# Mutating a nanobody against a shikimate dehydrogenase domain protein

The target is a protein from unclassified Candidatus Eisenbacteria that contains a shikimate dehydrogenase substrate-binding N-terminal domain.

Target sequence: MKLAVLGAPLRHTRSPDLHHAGLAALGLAAESRAIPTTLDELPGRLAALAAEGVRGVNLTHPLKAAVIPHLARVADGARRARSVNTVGLEPEGWWGETTDGAGFLDLLRSLGRNAAGARVVLLGAGGAARSLALALAESGAETIAVSARDPERSRREWSGVPGAVHVGWRSAAERGALAAATLIVNATPLDHGAAPLDRLPGGALVVDLVYGTGPTPWVLEARAAGLEAWDGLGLLVFQARRSLMLWTGVEVPVEPLARAVGWPR

Starting nanobody: QVQLVESGGGLVQAGGSLRLSCAASGIIISGHDMAWYRQDPGKQRALVARILRFNTTFYDDSVKGRFTISRDNAKNTVHLQMNSLKPEDTAVYYCNARNPILEQDYWGQGTQVTVSS

Computed backbone of the complex, before any changes:
């Protein structure tokens, strides 16, 4: 099975490793390539990949919303979130879905955590944040605050994801939401200083969607403060598993994917 | 092990209704094209209805407006609502799952539908 990962930058992506591990666990031959792709290159890139026999593609920043006009079909949740991280080829063209939301719920479950009743703070208001917010709301989160530099703009961009309260980055409203939070997620590219951690409630879960060669500085800071904290490898494993399940139509075990990237850490 | 198990068949009077169900295990139906076929004695299986990933549906002309295919991804089940049944609808009905990427077909054991006049 031929797969690809598109986005910019892609220098250190672990997604091909997850594709290979997941297909190997199913006894399938695998080829997965990371291909740096700009917004302008995107429609030509998809056409070229279809001609080469590529059947599935994961999409990263900045392509998740920009791909939507080029798809024959888009799942309702991906349309509402305006975010597609998974495309597959069918005779009518490419279909699109998002696995970020479902993958995040799988991560929470693996950690013994429940979205129901959660008081959530999302730092950043991009496509990943929209996907997470939609999934968390549908699973019974008590509150969802999304923090953005321009909360008026983010509110308009989130018309398909109702129920979140949009607050200003570093505002009094952000501080108030953090003080009550049970779940805090960094959905920005910052690997440090995404939010102050010294005033979070005891027992709060911290998740950084950023990953590097080791746990991010923000995760290490949260752990030093006595909080349970995880970096972006967690979501990466579970969202890739969901993409593989969409392409193959069968259950994909977590353990081979986790081992391939060194999750947990 | 992939299994498709049909249920809901039986004997019904003309003009009546039946709801066929197909329970899948060993596959995730959201990753498959799902279909119902019928087989008359001595004939090949013929497509009755098909539902694709995003709920695009196809029907044989003889059942359009009377039959509705649907799926419940949460329960991993596919259904065929059969309304305004006619004696010519009498056949064995089979559930089919096809993964277009892996190019594999799976079949159920079939369920008998008999429509009396």
């Amino acid at each position: 099975m031929k797969l690809a990962v598109l986005g910019a930058p892609l220098r250190h992506t672990r997604s091909p490793d997850l594709h290979h591990a997941g297909l190997a666990a199913l006894g399938l031959a695998a080829e997965s390539r990371a291909i740096p792709t700009t917004l302008d290159e995107l429609p030509g890139r998809l056409a070229a990949l279809a001609a080469e026999g590529v059947r599935g593609v994961n999409l990263t920043h900045p392509l998740k919303a920009a791909v939507i006009p080029h798809l024959a079909r888009v799942a309702d949740g991906a349309r509402r979130a305006r975010s597609v991280n998974t495309v597959g080829l069918e005779p009518e063209g490419w279909w699109g879905e998002t696995t970020d939301g479902a993958g995040f719920l799988d991560l929470l479950r693996s950690l013994g955590r429940n979205a129901a009743g959660a008081r959530v703070v999302l730092l950043g208001a991009g496509g990943a944040a929209r996907s997470l917010a939609l999934a968390l709301a549908e699973s019974g989160a008590e509150t969802i605050a999304v923090s953005a530099r321009d909360p008026e703009r983010s509110r308009r961009e989130w018309s398909g994801v109702p129920g979140a309260v949009h607050v200003g980055w570093r505002s009094a409203a952000e501080r108030g939401a953090l003080a009550a939070a049970t779940l805090i997620v960094n959905a920005t590219p910052l690997d440090h200083g995404a939010a102050p951690l010294d005033r979070l409630p005891g027992g709060a879960l911290v998740v950084d969607l950023v990953y590097g060669t080791g746990p991010t500085p923000w995760v290490l800071e949260a752990r030093a403060a006595g909080l349970e904290a995880w970096d972006g490898l967690g979501l990466l494993v579970f969202q890739a598993r969901r993409s593989l399940m969409l392409w193959t139509g069968v259950e994909v075990p977590v353990e081979p994917l986790a081992r391939a990237v060194g999750w947990p850490r | 092990q992939v299994q498709l198990v049909e249920s809901g068949g039986g004997l019904v009077q003309a003009g009546g209704s039946l709801r066929l169900s197909c329970a899948a295990s060993g596959i995730i139906i959201s990753g498959h094209d799902m279909a119902w076929y019928r087989q008359d004695p001595g004939k090949q299986r013929a497509l009755v209805a098909r539902i694709l990933r995003f709920n695009t549906t196809f029907y044989d002309d003889s059942v359009k407006g009377r039959f509705t295919i649907s799926r419940d991804n949460a329960k991993n089940t596919v259904h065929l609502q059969m309304n305004s049944l006619k004696p010519e609808d009498t056949a064995v009905y089979y559930c089919n799952a096809r993964n277009p990427i892996l190019e594999q077909d799976y079949w159920g054991q079939g369920t008998q539908v008999t429509v009396s006049s």

The site includes the target's R73–D76 stretch, the strands and loop spanning G88–G96, and a helix and loop at M245–E251, with M1, L28 and R55 alongside. Numbering is sequential along each chain and follows no antibody scheme.

Nothing here is measured in a lab: structures and outcomes alike are computed predictions. Each candidate is compared with the reference, the best design so far. All mutations are in the nanobody.

## F54H and L102S

Is binding predicted to get better or worse with F54H and L102S?

Much worse. F54 in CDR2 lies against the target's R73–A75, W95 and E97, and L102 in CDR3 against its M1 and T248. Both replacements are more polar, which may weaken this packing, but the candidate cannot be placed reliably.

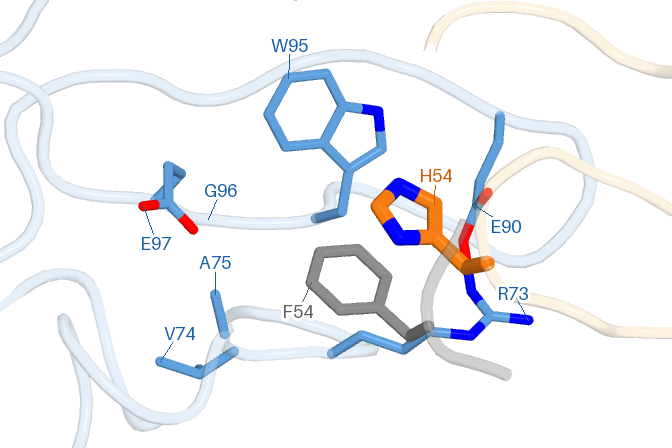
F54H near target R73, A75 and W95, with the old side chain gray, the new one orange and target residues blue. Here and below, any dashes link polar atoms that lie close in one sampled model; the text counts only contacts that most of the models share.

## G31D, F54L and I101F

Do G31D, F54L and I101F make for a predicted gain, loss or neutral change?

A large loss. G31 in CDR1 grazes the target's L246 and G249, while I101 in CDR3 rests on its R55 and W247. Added charge, a lost ring or extra bulk could each be responsible, and no dependable pose emerges to separate them.

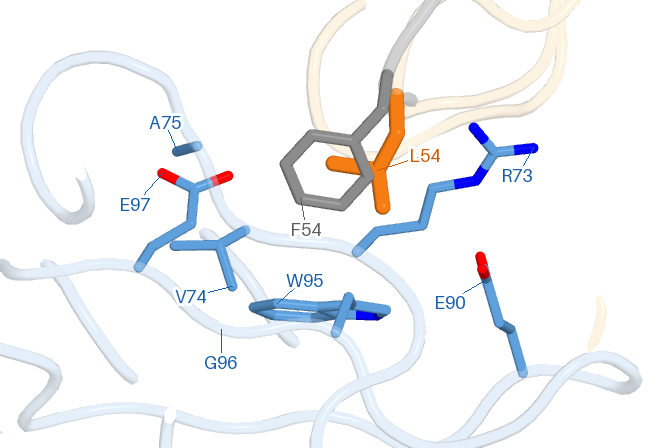
F54L laid onto the earlier design's pose, near target R73, A75 and W95.

## G26D and L102Q

Are G26D and L102Q a predicted improvement or regression?

A regression. The nanobody sits differently, and neither new residue keeps steady contact. G26 in CDR1 gives up only a brush with the target's V250, whereas L102 gives up packing on M1 and T248, possibly the greater cost.

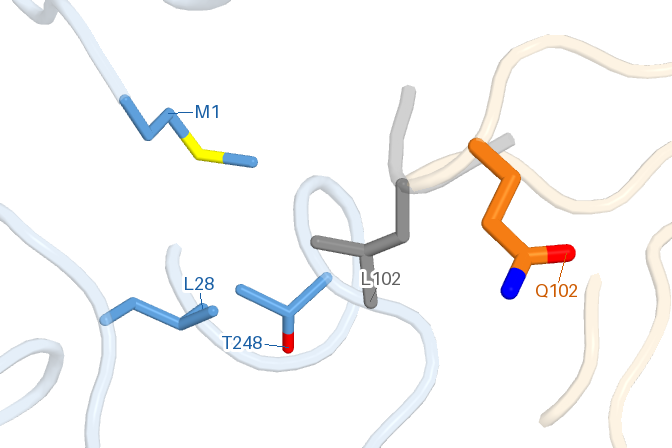
L102Q with target M1, L28 and T248.

## I28L

Is I28L expected to make a better or worse binder?

A better one, and it becomes the reference. In CDR1, leucine keeps isoleucine's packing on the target's M245, G249 and V250 and its backbone hydrogen bond to G249. Elsewhere, the nanobody's P100 reaches target E90, while F54 loses V74 and T56 loses its bond to R73. Leucine's shape may fit better, though the contacts do not clearly explain the gain.

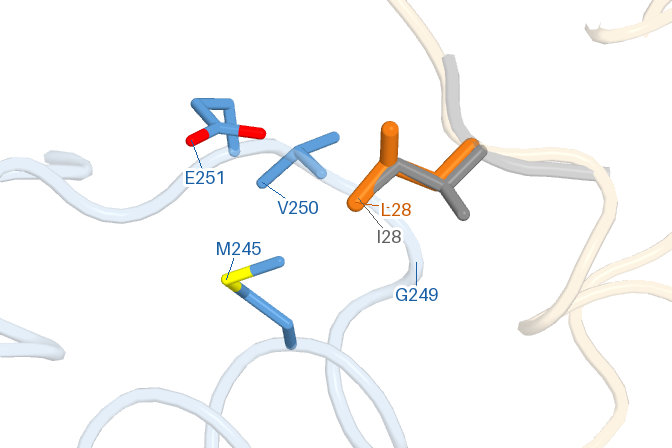
I28L beside target M245, G249 and V250.

## F54S

Would F54S strengthen the modelled grip?

No, it weakens it greatly, leaving no trustworthy pose. Small, polar serine presumably cannot replace the ring's packing on the target's R73, A75 and W95 in this reference.

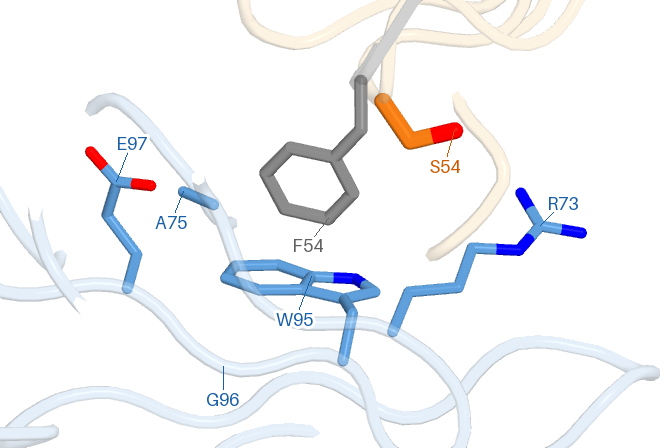
F54S laid onto the earlier design's pose, near target R73, A75 and W95.

## S30L and F54A

Does predicted binding get better or worse with S30L and F54A?

Worse. Leucine gives CDR1 position 30 new packing on the target's M245 and L246, and the nanobody's L52 settles against R73. Alanine, however, leaves W95 and only skims R73–A75, a loss that may outweigh the additions.

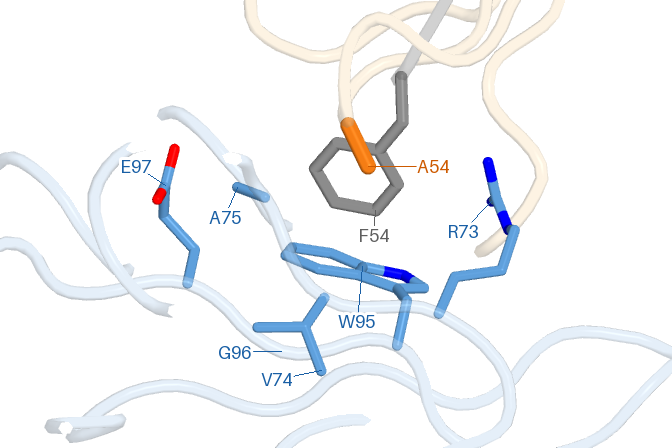
F54A with target R73, V74, A75 and W95.

## D33N, R53V and P100Y

Are D33N, R53V and P100Y a computed gain, loss or neither?

A loss. In CDR1, N33 replaces a like-charge encounter with the target's E90 with a hydrogen bond. In CDR3, Y100 extends packing from E90 to P91 and makes a backbone hydrogen bond with R55. But V53 in CDR2 forfeits arginine's salt bridge to E90, packing on W95 and bond to the L246 backbone. The nanobody's F54 also leaves R73 as L52 meets it, and N99 loses its bond to T248. Together, these losses may dominate.

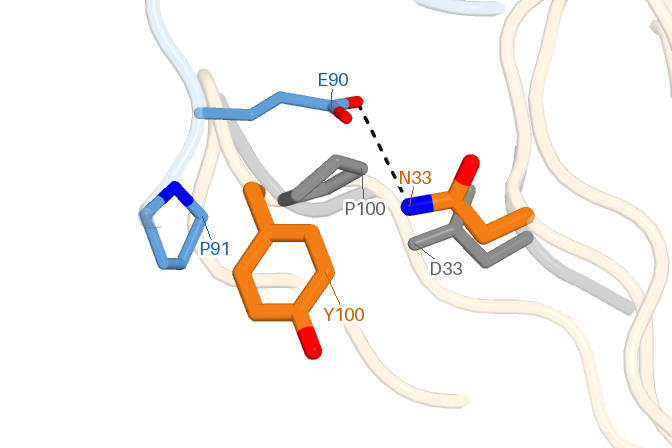
P100Y and D33N beside target E90 and P91.

## H32N, R53I and F54D

Do H32N, R53I and F54D model as an improvement or a regression?

A large regression, with no credible pose. The mutations remove H32, which rests on the target's G249, along with both side chains that cover its W95. Aspartate's charge may also sit badly near target E97.

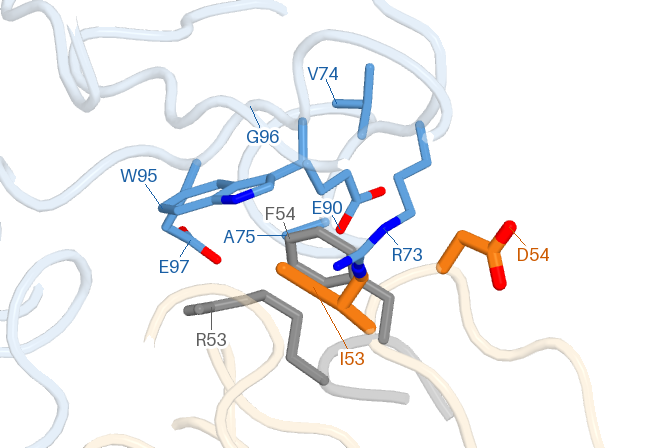
F54D and R53I near target R73, E90, W95 and E97.

## D33N, L52Y and P100Y

Should D33N, L52Y and P100Y yield a better or worse binder?

A predicted better binder, and all three carry forward. N33 again bonds to the target's E90, and Y100 covers E90 and P91. In CDR2, Y52 packs on R73, which leucine only grazed. The nanobody's F54 adds V74 and G96, and I101 adds M1, though N99 loses T248. Since D33N and P100Y also appear in a weaker candidate, the difference lies in adding Y52, keeping R53, or both.

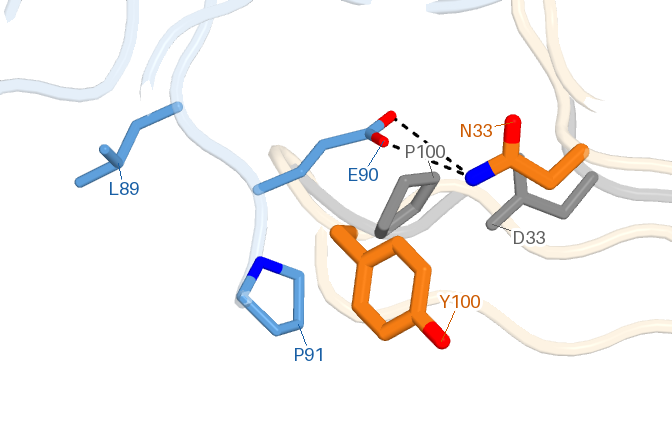
P100Y and D33N with target L89, E90 and P91.

## R53G and Y100K

Would R53G and Y100K tighten the predicted grip?

No, they loosen it sharply, and the pose becomes uncertain. Glycine has no side chain to offer the target's E90, W95 or L246. Lysine could pair with E90, but probably cannot replace a flat ring against P91.

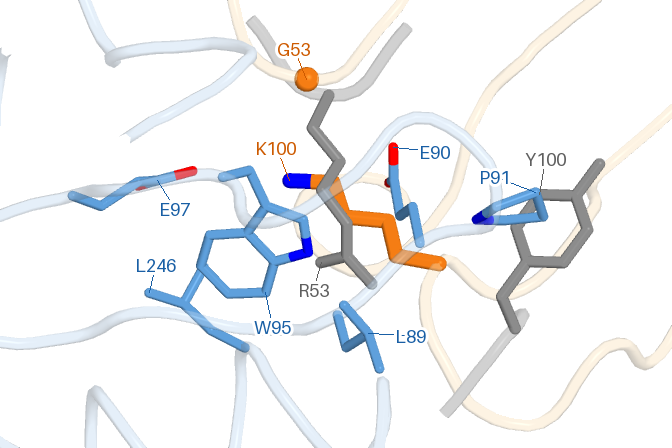
Y100K and R53G near target E90, P91, W95 and L246.

## Y52N, F54R and I101L

Is binding expected to be better or worse with Y52N, F54R and I101L?

Much worse. N52 leaves the target's R73 and merely brushes E92. R54 forms a salt bridge with E90, but brings positive charge beside R73 and abandons V74 and A75. L101 loses M1, and the nanobody's N33 loses E90, although N99 regains T248. Repulsion and thinner packing plausibly outweigh the new bonds.

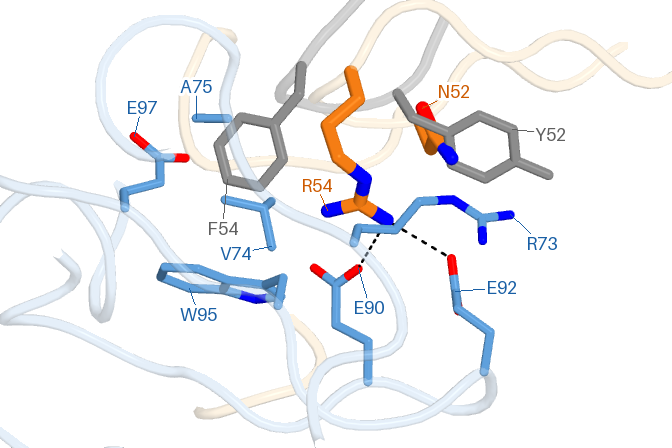
F54R and Y52N near target R73, E90, E92 and W95.

## R53V and F54A

Do R53V and F54A count as a predicted gain, loss or neutral change?

A gain, and the pair enters the reference. V53 keeps packing on the target's W95 without arginine's polar bonds, A54 nestles against R73–A75, and the nanobody's Y52 gains a hydrogen bond to R73. Each mutation appears earlier in a weaker candidate lacking Y52. Shrinking both side chains together may let this tyrosine-bearing loop seat more closely.

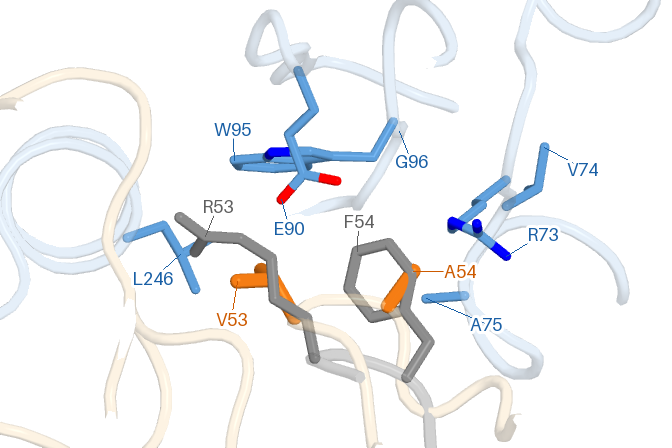
F54A and R53V near target R73, V74, A75 and W95.

## T56I

Is T56I a modelled improvement or regression?

A large regression. In CDR2, threonine's hydrogen bond to the target's R73 gives way to plain packing, and the nanobody's A54 loses contact with R73. Isoleucine lacks the hydroxyl, and its bulk may displace the loop.

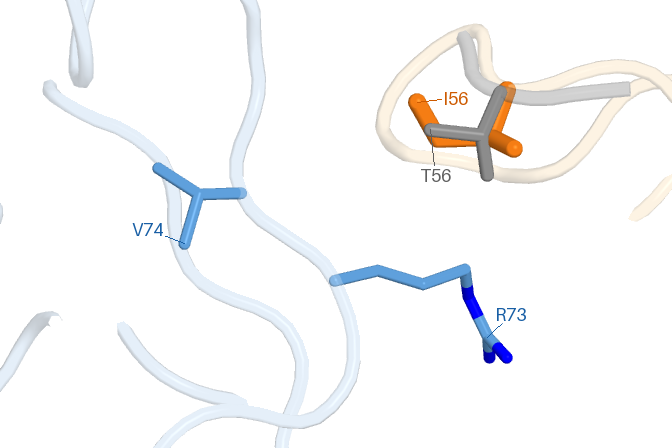
T56I beside target R73 and V74.

## V53D and A54Y

Are V53D and A54Y predicted to make a better or worse binder?

A far worse one, with no reliable placement. Aspartate likely suits the target's hydrophobic W95 poorly, especially with E90 nearby, and tyrosine may crowd R73–A75 in this version of the loop.

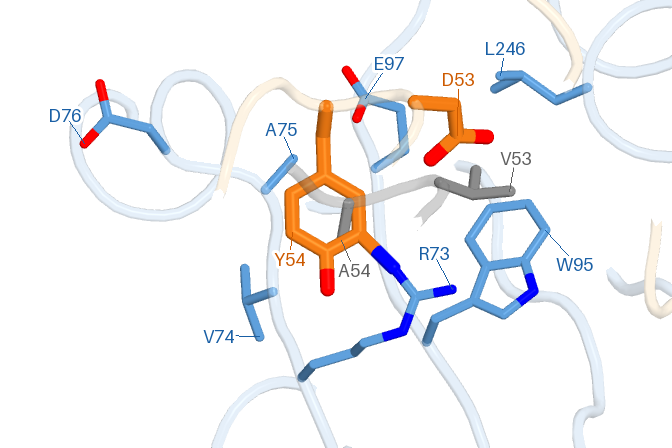
A54Y and V53D near target R73, A75 and W95.

## T56R

Would T56R strengthen the computed hold?

No, it weakens it. Arginine packs on the target's R73 without threonine's hydrogen bond, and the nanobody's Y52 loses its own bond there. As with isoleucine, a larger side chain seems to disturb the arrangement around R73.

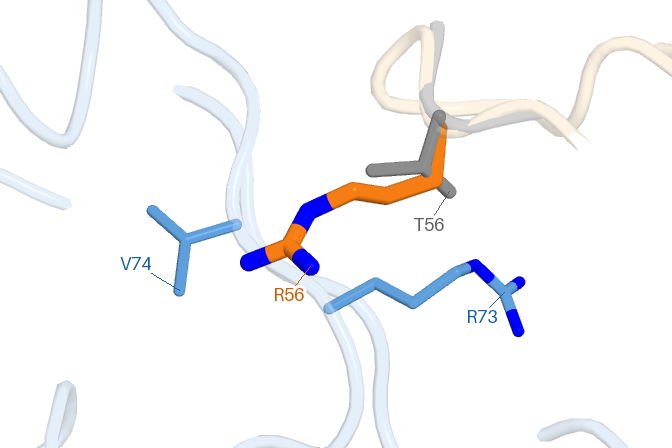
T56R beside target R73 and V74.

## G31S

Does G31S make predicted binding better or worse?

Worse. Where glycine barely reaches the target, serine bonds to the M245 backbone and packs on L246 and G249. Yet the nanobody's L102 loses the target's L28. Even a small side chain here may shift the nanobody, so new local contacts need not help.

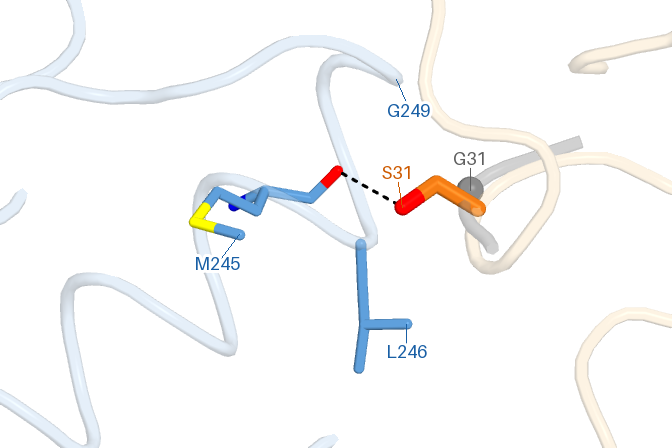
G31S beside target M245, L246 and G249.

## Y100F

Is Y100F a predicted gain, loss or neutral change?

Neutral, so the reference keeps tyrosine. Phenylalanine covers the target's E90 and P91 just as tyrosine does, suggesting that the hydroxyl contributes little.

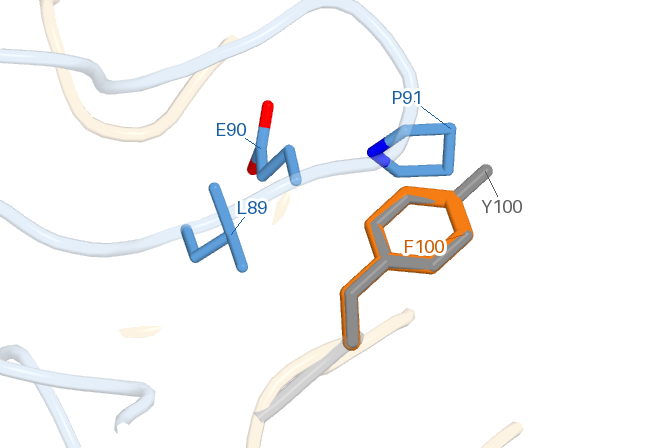
Y100F beside target L89, E90 and P91.

## What the predictions favor

The best design carries I28L, D33N, L52Y, R53V, F54A and P100Y. It is predicted to bind far better than the starting nanobody, with a confidently modelled interface.

Final nanobody: QVQLVESGGGLVQAGGSLRLSCAASGILISGHNMAWYRQDPGKQRALVARIYVANTTFYDDSVKGRFTISRDNAKNTVHLQMNSLKPEDTAVYYCNARNYILEQDYWGQGTQVTVSS

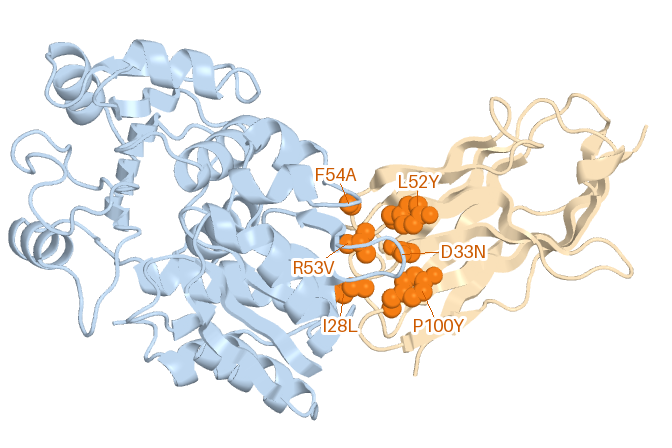
The final complex, with the target pale blue, the nanobody pale orange and side chains that differ from the start as orange spheres.

In CDR1, the predictions favor leucine at 28 against the target's M245 and G249–E251, glycine at 31, and a neutral hydrogen-bonding partner for target E90 at 33. H32 stays against G249.

In CDR2, they favor Y52 and T56 bonding to the target's R73, with compact, nonpolar V53 and A54 on W95 and R73–A75. Those small residues succeed as a pair alongside Y52, and may not transfer separately.

In CDR3, they favor an aromatic ring at 100 over the target's E90 and P91. Hydrophobic I101 and L102 cover the patch formed by target M1, L28, R55, W247 and T248, while N99 bonds to the W247 backbone.

They disfavor larger residues at 31 and 56 and serine at 54. Acids at 53 or 54, arginine at 54 and polar residues at 102 also look worth avoiding, though these appear only alongside other mutations.